The target, a BrnT family toxin: MPLQIEFDPAKEATNLRVHGVSLAQAEALLEGFTVLQQDERFNYGETRIIAIGEIAGVEFTCVYTRRGEAYRVISLRRASRRERDVYREAKAAAARGEET

The starting antibody Fv: VH: QVQLQQSDAELVKPGASVKISCKASGYTFTSSSMHWAKQKPEQGLEWIGYIIIAYDITKYNEKFKGKATLTADKSSSTAYMQLNSLTSEDSAVYFCKRGVIDHWGQGTTLTVSS VL: DIQMTQSPASLSVSVGETVTITCRASENIDEFLAWYQQKQGKSPQLLVYAASSLADGVPSRFSGSGSGTQYSLKINSLQSEDFGSYYCQHDYDDPETFGGGTRLEIK

Co-folded model of the target and the binder:
């Protein structure tokens, strides 16, 4: 089944203005290899997840929550240098079939 | 409630090694990275490195390569930092912290004295 | 390494005043900037992340701003509990680095 992506229209407008990318593009990121961490910066409601992944070969970072089967996407931006380095290392390790 | 409980203060001689622990509770240990920082009295903070626990990825500040070794034990939800070949320059308070900017442990004071 | 230059190093002000602390990064850090408060003998506590996002439980008199290489923390209407040390930190690249700190004292 395709991923169920949803987002707040106000967050979409902000993300387009600030980062130049639509939250709808998070589907491509979430369908691929991702490095996942819990977003500890936001802590008194639903758990937010930080996902580092790719859209068309370019590394992005997505923040989302789960709402049932849906991914409620909160932000999407280009990955930092640190995030790209972590992602590349994790992806390389996964391709070798290692880490277990 | 998130808690990071660090091991007690250490007094050690030059040349020794020490292993500082950071026991995590109140969250899923493997869902976050663990960072370590050094603070000397009346000085700024220095980042030592981190471990991304779920992926077993460690990264070190070049300044601390060979000095610090970061590990984690998933079964006890405890992160560790070992400091080797101690000198008086290693005397400081050391903090663990969850993720880049989130919760900090209470600090562990290390005193290296002859 | 990306260096963070924080100013002023110390500041003496009265309760009720407004202060601004600045950090300059040696290269673009694209808003990967946090602000911490540290009381003497205690661990740092997060005030602001992502340059302008206020951490949970932090009073609205605190605000962060900036982009590129220039960032600021503003504290409106200072309270007695706001005195202590403040640090900026980037996490754009490895190593992450901290500003040199600002000690905020009661005048």
């Amino acid at each position: 089944m395709p991923l169920q992506i949803e987002f707040d229209p106000a967050k979409e407008a902000t993300n387009l203005r600030v980062h130049g990318v639509s939250l709808a593009q998070a589907e491509a990121l979430l369908e691929g290899f991702t490095v996942l961490q819990q977003d500890e910066r936001f802590n008194y409601g639903e758990t937010r997840i930080i996902a580092i992944g790719e859209i068309a070969g370019v590394e992005f970072t997505c923040v989302y929550t789960r709402r049932g089967e849906a991914y409620r996407v909160i932000s999407l931006r280009r990955a930092s240098r640190r995030e790209r380095d972590v992602y590349r290392e994790a992806k390389a390790a996964a391709a070798r079939g290692e880490e277990t | 409630q998130v808690q990071l409980q660090q091991s007690d203060a250490e007094l050690v001689k030059p040349g020794a090694s020490v292993k500082i622990s950071c026991k995590a509770s109140g969250y899923t240990f493997t869902s976050s990275s663990m960072h370590w920082a050094k603070q000397k009295p009346e000085q700024g903070l220095e980042w030592i490195g981190y471990i991304i626990i779920a992926y077993d990825i460690t990264k070190y500040n070049e300044k601390f390569k060979g000095k610090a070794t970061l590990t984690a034990d998933k079964s006890s939800s405890t992160a560790y930092m070992q400091l080797n070949s101690l000198t008086s320059e290693d005397s400081a308070v050391y903090f663990c912290k969850r993720g880049v900017i989130d919760h900090w442990g209470q600090g562990t004071t290390l005193t290296v004295s002859s | 390494d990306i260096q963070m230059t924080q100013s002023p190093a110390s500041l003496s002000v009265s309760v009720g005043e407004t202060v601004t602390i600045t950090c300059r990064a040696s290269e673009n850090i694209d808003e990967f900037l946090a602000w911490y408060q540290q009381k003497q003998g205690k661990s740092p506590q997060l005030l602001v992340y992502a340059a302008s996002s206020l951490a949970d439980g932090v009073p609205s008199r605190f605000s962060g701003s900036g982009s590129g290489t220039q960032y600021s923390l503003k504290i409106n209407s200072l309270q007695s509990e706001d005195f202590g040390s403040y640090y900026c930190q980037h996490d754009y690249d490895d190593p992450e680095t901290f500003g040199g700190g600002t000690r905020l004292e009661i005048k």

The site spans a strand and loop from T34 to Y44, and a stretch from R77 to A90 that ends in a helix. Target residues carry no prefix, while H: and L: mark the antibody's heavy and light chains, each numbered sequentially. Initially, CDR-H2 lies across strand residue V35 and helix residues V86, E89 and A90. CDR-H3 meets E40 and R41 in the loop, and acidic light-chain residues pair with R81 and R82. All structures and binding outcomes here come from computation rather than measurement. Each mutant is compared with its parent, the best design so far.

The first mutant combines H:I101→S and H:D102→R in CDR-H3, where the isoleucine rests against R41 and the aspartate against E40. This variant is predicted to bind more avidly than the parent, and both changes are kept. The serine makes no lasting contact and the arginine only grazes E40, R41 and F42, while L:D56 gains contact with F42. Removing a negative charge beside E40 may help, though neither change is tested alone.

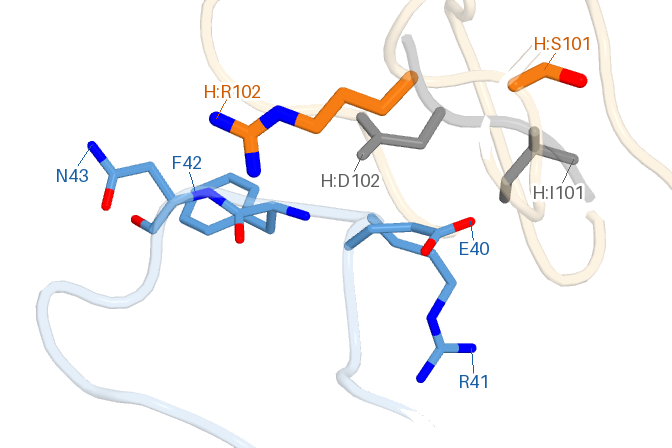
H:I101→S and H:D102→R near E40, R41 and F42, with old side chains gray, new ones orange and target residues blue. Dashes in these pictures mark polar contacts in a single prediction; the text follows the consensus of the predictions, so the two can differ.

H:I52→F replaces a CDR-H2 isoleucine that touches V86. The binder bearing it is predicted to engage the target far more tightly than the parent does, and becomes the new parent. The ring reaches V35 and Q37 as well as V86. Bridging strand and helix with a larger hydrophobic surface probably outweighs the loss of a hydrogen bond from H:S31 to Q38.

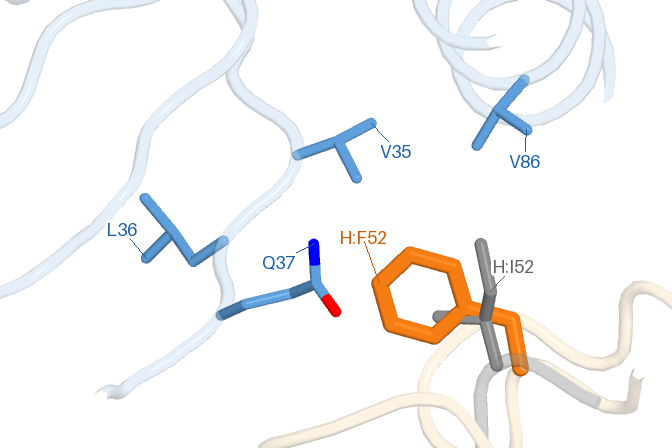
H:I52→F beside V35, Q37 and V86.

H:Y55→G comes with L:D91→L. The tyrosine lies against V35 and A90 and hydrogen-bonds to the L36 backbone, while the aspartate just brushes S80 and R82. The predicted affinity trails far behind the parent's. No reliable bound arrangement emerges, so there are no new contacts to read, but deleting the tyrosine side chain is a plausible cause.

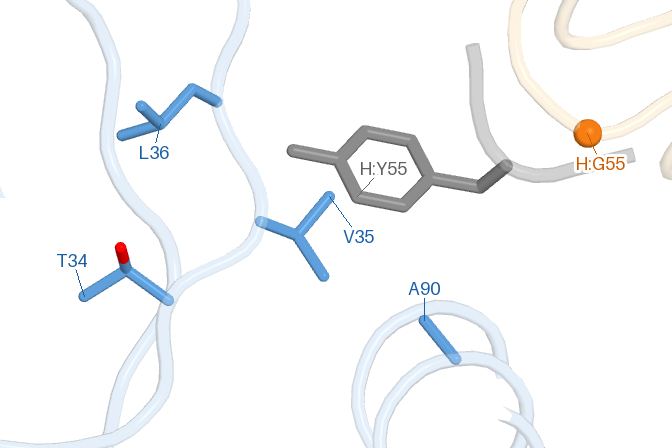
H:Y55→G laid onto the parent's pose, near V35, L36 and A90.

H:I57→N alters a residue seated on E89 and A90. With this change, predicted binding weakens sharply. Asparagine only skims V86, E89 and A90, suggesting that a polar group of similar size cannot replace nonpolar packing on this helix.

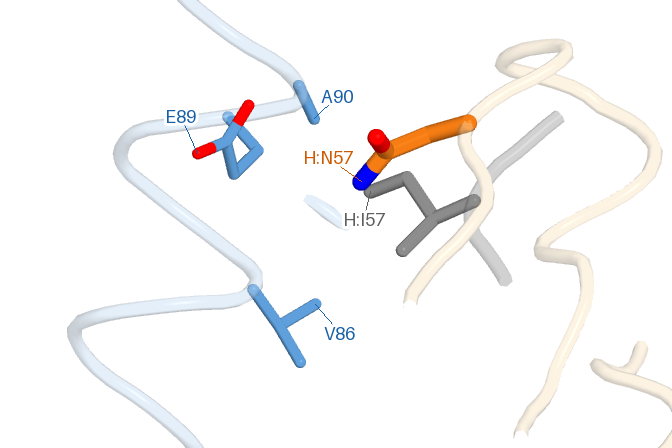
H:I57→N beside V86, E89 and A90.

H:Y55→D changes only the tyrosine that meets V35, L36 and A90. The computed verdict is a probable large impairment. The antibody cannot be placed with confidence; a short, charged side chain presumably neither covers the hydrophobic patch nor reaches the L36 backbone.

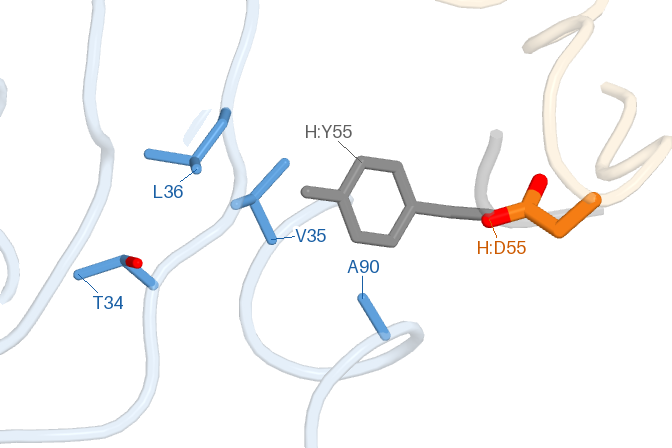
H:Y55→D laid onto the parent's pose, near V35, L36 and A90.

H:Y55→S replaces the same tyrosine, alongside H:R98→K at an arginine hydrogen-bonded to the Q38 backbone. With both in place, predicted binding falls steeply. The lysine forms a salt bridge with E40, and H:Y50 and H:V100 gain contacts, but the serine has no stable hold on the target. Those gains apparently cannot repay what is lost.

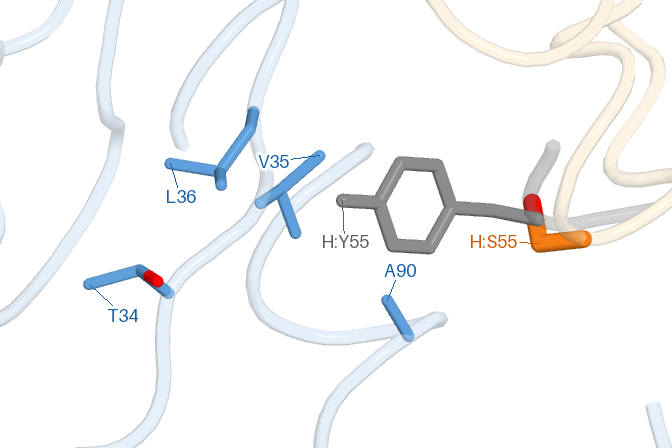
H:Y55→S near V35, L36 and A90.

H:F52→H and L:D94→L alter the ring on V35, Q37 and V86 and an aspartate salt-bridged to R82. This variant is expected to bind less avidly than the parent. Histidine retains only V35, and leucine touches R82 without pairing with its charge. Nearby contacts shift too, with L:Y92 losing a hydrogen bond to S80. Poorer packing by the smaller, more polar ring may contribute.

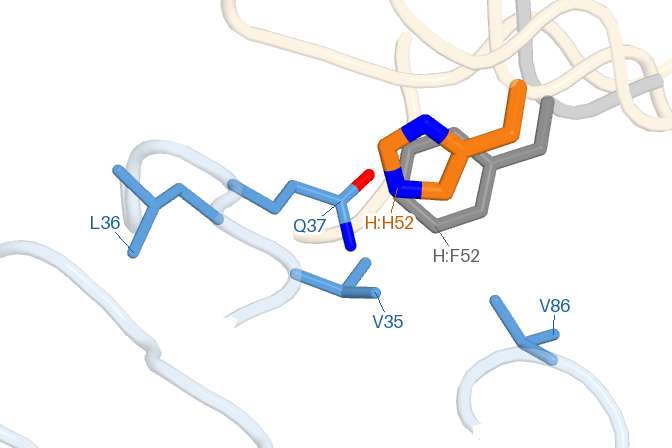
H:F52→H beside V35, Q37 and V86.

H:Y55→I and H:I57→L change the tyrosine on V35, L36 and A90 and the isoleucine on E89 and A90. The binder bearing them is modelled to engage less tightly than the parent. Position 55 keeps only A90, while the leucine shifts to V86 and E89. Hydrophobicity alone seems insufficient without the tyrosine's reach and hydroxyl.

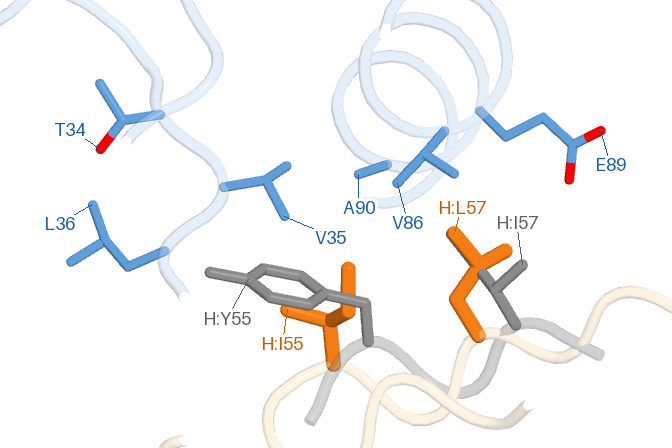
H:Y55→I and H:I57→L near V35, L36, V86, E89 and A90.

H:Y55→I is next paired with L:D93→W, at an aspartate that salt-bridges R81 but sits near the like-charged D85. The computed affinity falls far short of the parent's, and no dependable pose results. Giving up both the tyrosine's strand contacts and a charge partner for R81 could explain this.

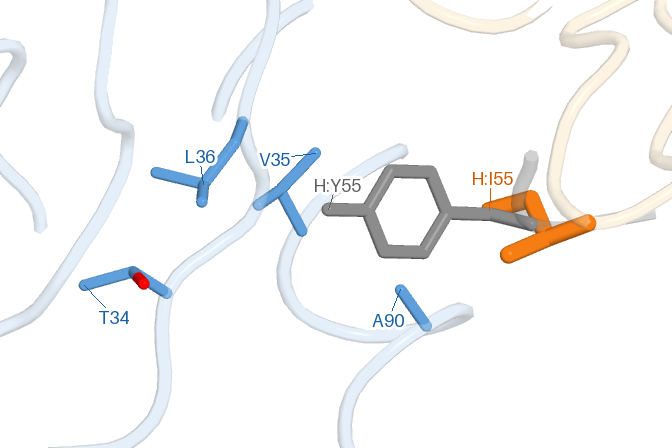
H:Y55→I laid onto the parent's pose, near V35, L36 and A90.

H:I57→D returns to the isoleucine on E89 and A90. With this change, predicted binding weakens. The packing disappears and the carboxylate sits near E89, where repulsion is likely. Since neutral asparagine also does poorly here, lost nonpolar contact is probably the shared cause.

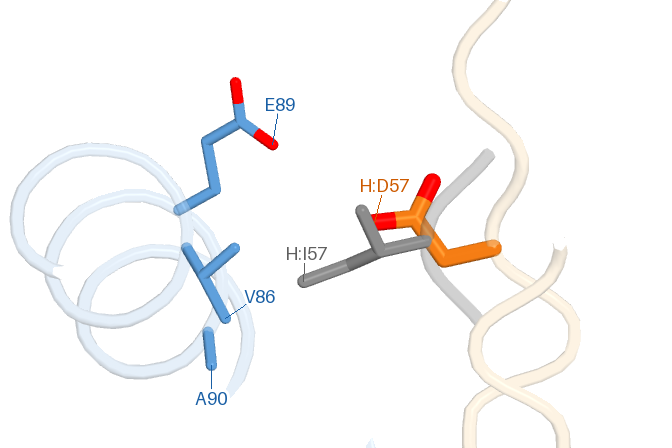
H:I57→D beside V86, E89 and A90.

L:F32→H and L:D94→F replace a ring lying on R77 and S80 and the aspartate paired with R82. The prediction is a probable improvement, and both changes pass into the parent. Histidine keeps S80, while the new phenylalanine lies against R82 and V86. H:S31 and H:R98 gain hydrogen bonds to Q38, and H:V100 gains one to the E40 backbone. Wider packing on the helix may repay the lost salt bridge, especially as L:E96 still pairs with R82, but the credit cannot be divided.

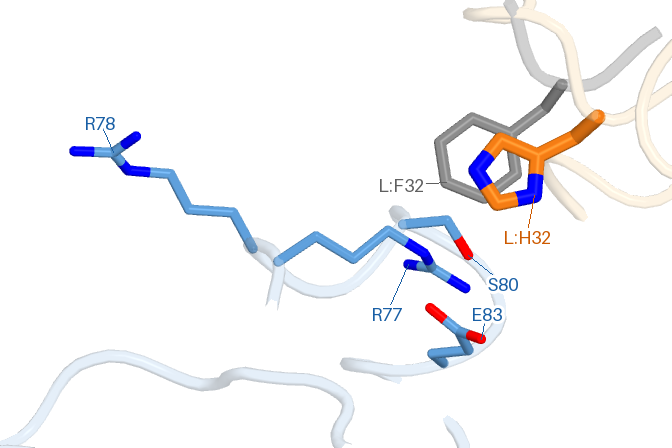
L:F32→H near R77, S80 and E83.

H:F52→I, at the ring on V35, Q37 and V86, comes with H:V100→F. The valine touches Q37, D39 and R41 and shares a backbone hydrogen bond with E40. With both in place, predicted binding stays about level, and the parent is retained. Position 52 loses V35, whereas position 100 gives up D39 but adds I50 and a backbone bond to R41. Given the earlier effect of phenylalanine at 52, a gain at 100 may be offsetting a loss.

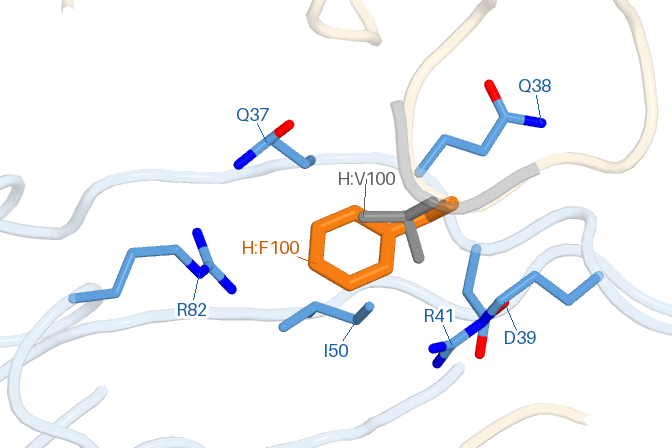
H:V100→F among Q37, D39, R41 and I50.

L:D56→E and L:F94→W enlarge two residues. The aspartate bonds backbone to backbone with R41 and touches F42 and N43; the phenylalanine covers R82 and V86. This variant is expected to bind about as well as the parent, and is not kept. Those contacts persist, with added hydrogen bonds from glutamate to the N43 backbone and from tryptophan to D85. Such bonds may gain little over those they replace with water.

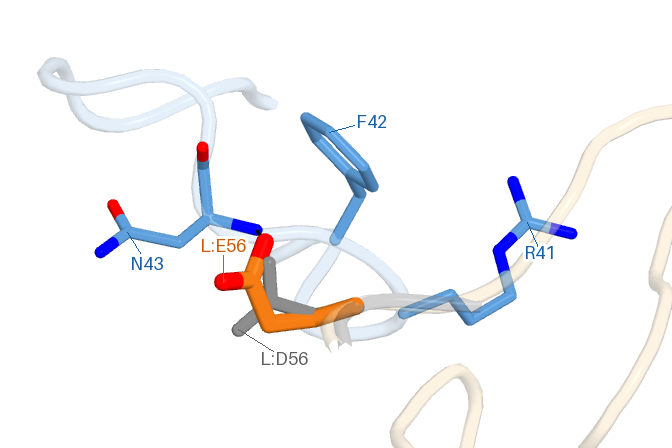
L:D56→E beside R41, F42 and N43.

H:Y55→L and H:G99→D change the tyrosine on V35, L36 and A90 and a glycine in faint contact with Q37 and Q38. The predicted affinity trails the parent's. Aspartate hydrogen-bonds to Q37 and salt-bridges R82, but leucine holds only A90. H:F52 also loses V86, H:V100 loses Q37, and L:D91 loses its bond to R82. The new polar contacts seem not to cover these losses.

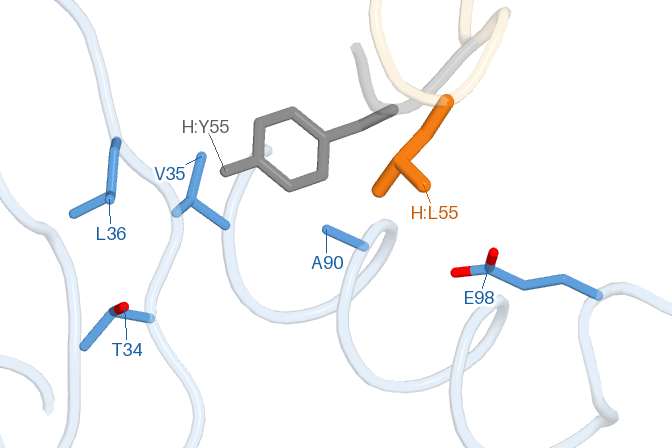
H:Y55→L near V35, L36 and A90.

H:S33→H replaces a CDR-H1 serine hydrogen-bonded to Q37. The binder bearing it is predicted to engage less tightly than the parent. Histidine also bonds to Q37, so the contacts do not explain the result; its bulk may simply fit less well.

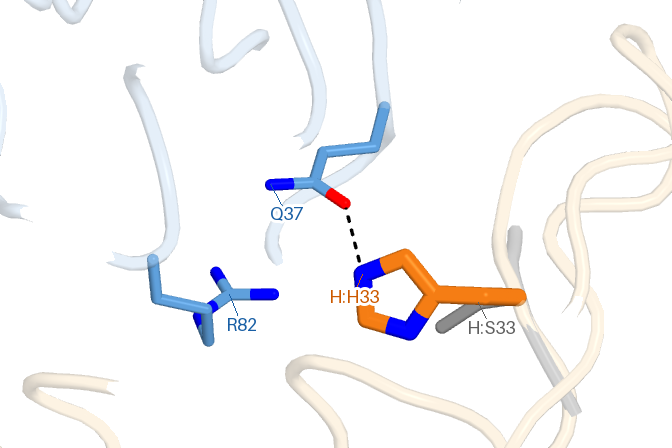
H:S33→H near Q37 and R82.

H:F52→H joins L:Y92→E. The phenylalanine spans V35, Q37 and V86, while the tyrosine rests on S80 and R81 and makes backbone hydrogen bonds with R81 and R82. With these changes, predicted binding holds roughly steady, and the parent stays. Histidine again keeps only V35. Glutamate preserves the tyrosine's contacts and adds a salt bridge to R81, which also gains a hydrogen bond from L:N28. These additions may compensate for thinner packing at 52.

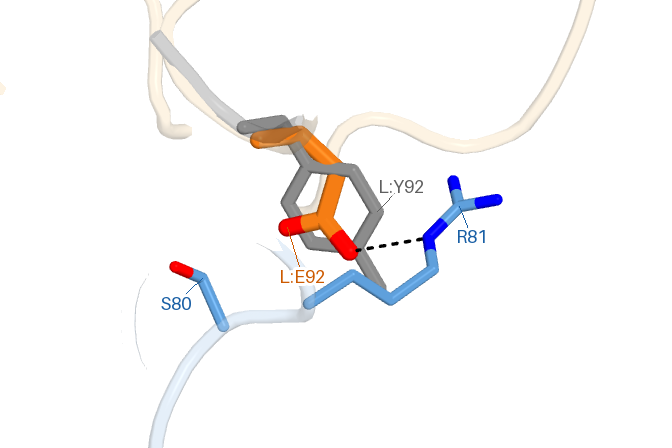
L:Y92→E beside S80 and R81.

The best design overall carries H:I52→F, H:I101→S, H:D102→R, L:F32→H and L:D94→F. It is predicted to bind far better than the starting antibody, with a confidently modelled interface.

Its sequence: VH: QVQLQQSDAELVKPGASVKISCKASGYTFTSSSMHWAKQKPEQGLEWIGYIFIAYDITKYNEKFKGKATLTADKSSSTAYMQLNSLTSEDSAVYFCKRGVSRHWGQGTTLTVSS VL: DIQMTQSPASLSVSVGETVTITCRASENIDEHLAWYQQKQGKSPQLLVYAASSLADGVPSRFSGSGSGTQYSLKINSLQSEDFGSYYCQHDYDFPETFGGGTRLEIK

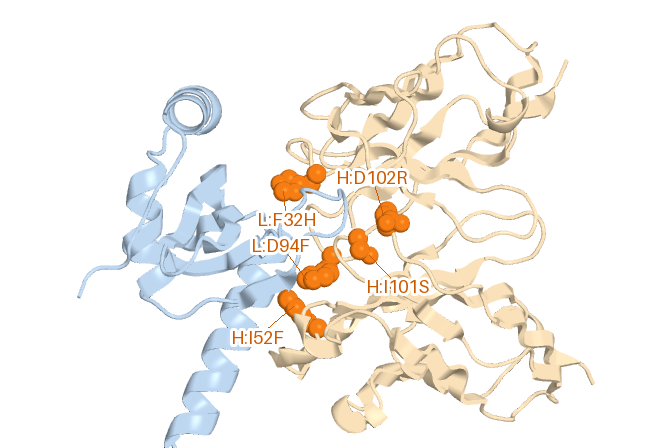
The final complex, with the target pale blue, the antibody pale orange and side chains that differ from the start as orange spheres.

Against this target, the predictions chiefly favor a hydrophobic CDR-H2 bridging strand and helix: phenylalanine at H:52 over V35, Q37 and V86, tyrosine at H:55 to cover V35 and A90 and bond to L36, and nonpolar isoleucine at H:57. They prefer small, polar serine to histidine at H:33, and accept serine and arginine together at H:101 and H:102. Backbone hydrogen bonds from H:S31, H:V100, L:D56 and L:Y92 support the modelled interface, along with complementary charges: L:E27 and L:D93 at R81, L:E96 at R82, and H:K59 at D85 and E89. An aromatic residue at L:94, tested alongside histidine at L:32, appears to suit R82 and V86. The predictions argue against polar or acidic residues at H:57, against replacing H:Y55, and against trading CDR-H2 packing for extra polar contacts, which at best breaks even.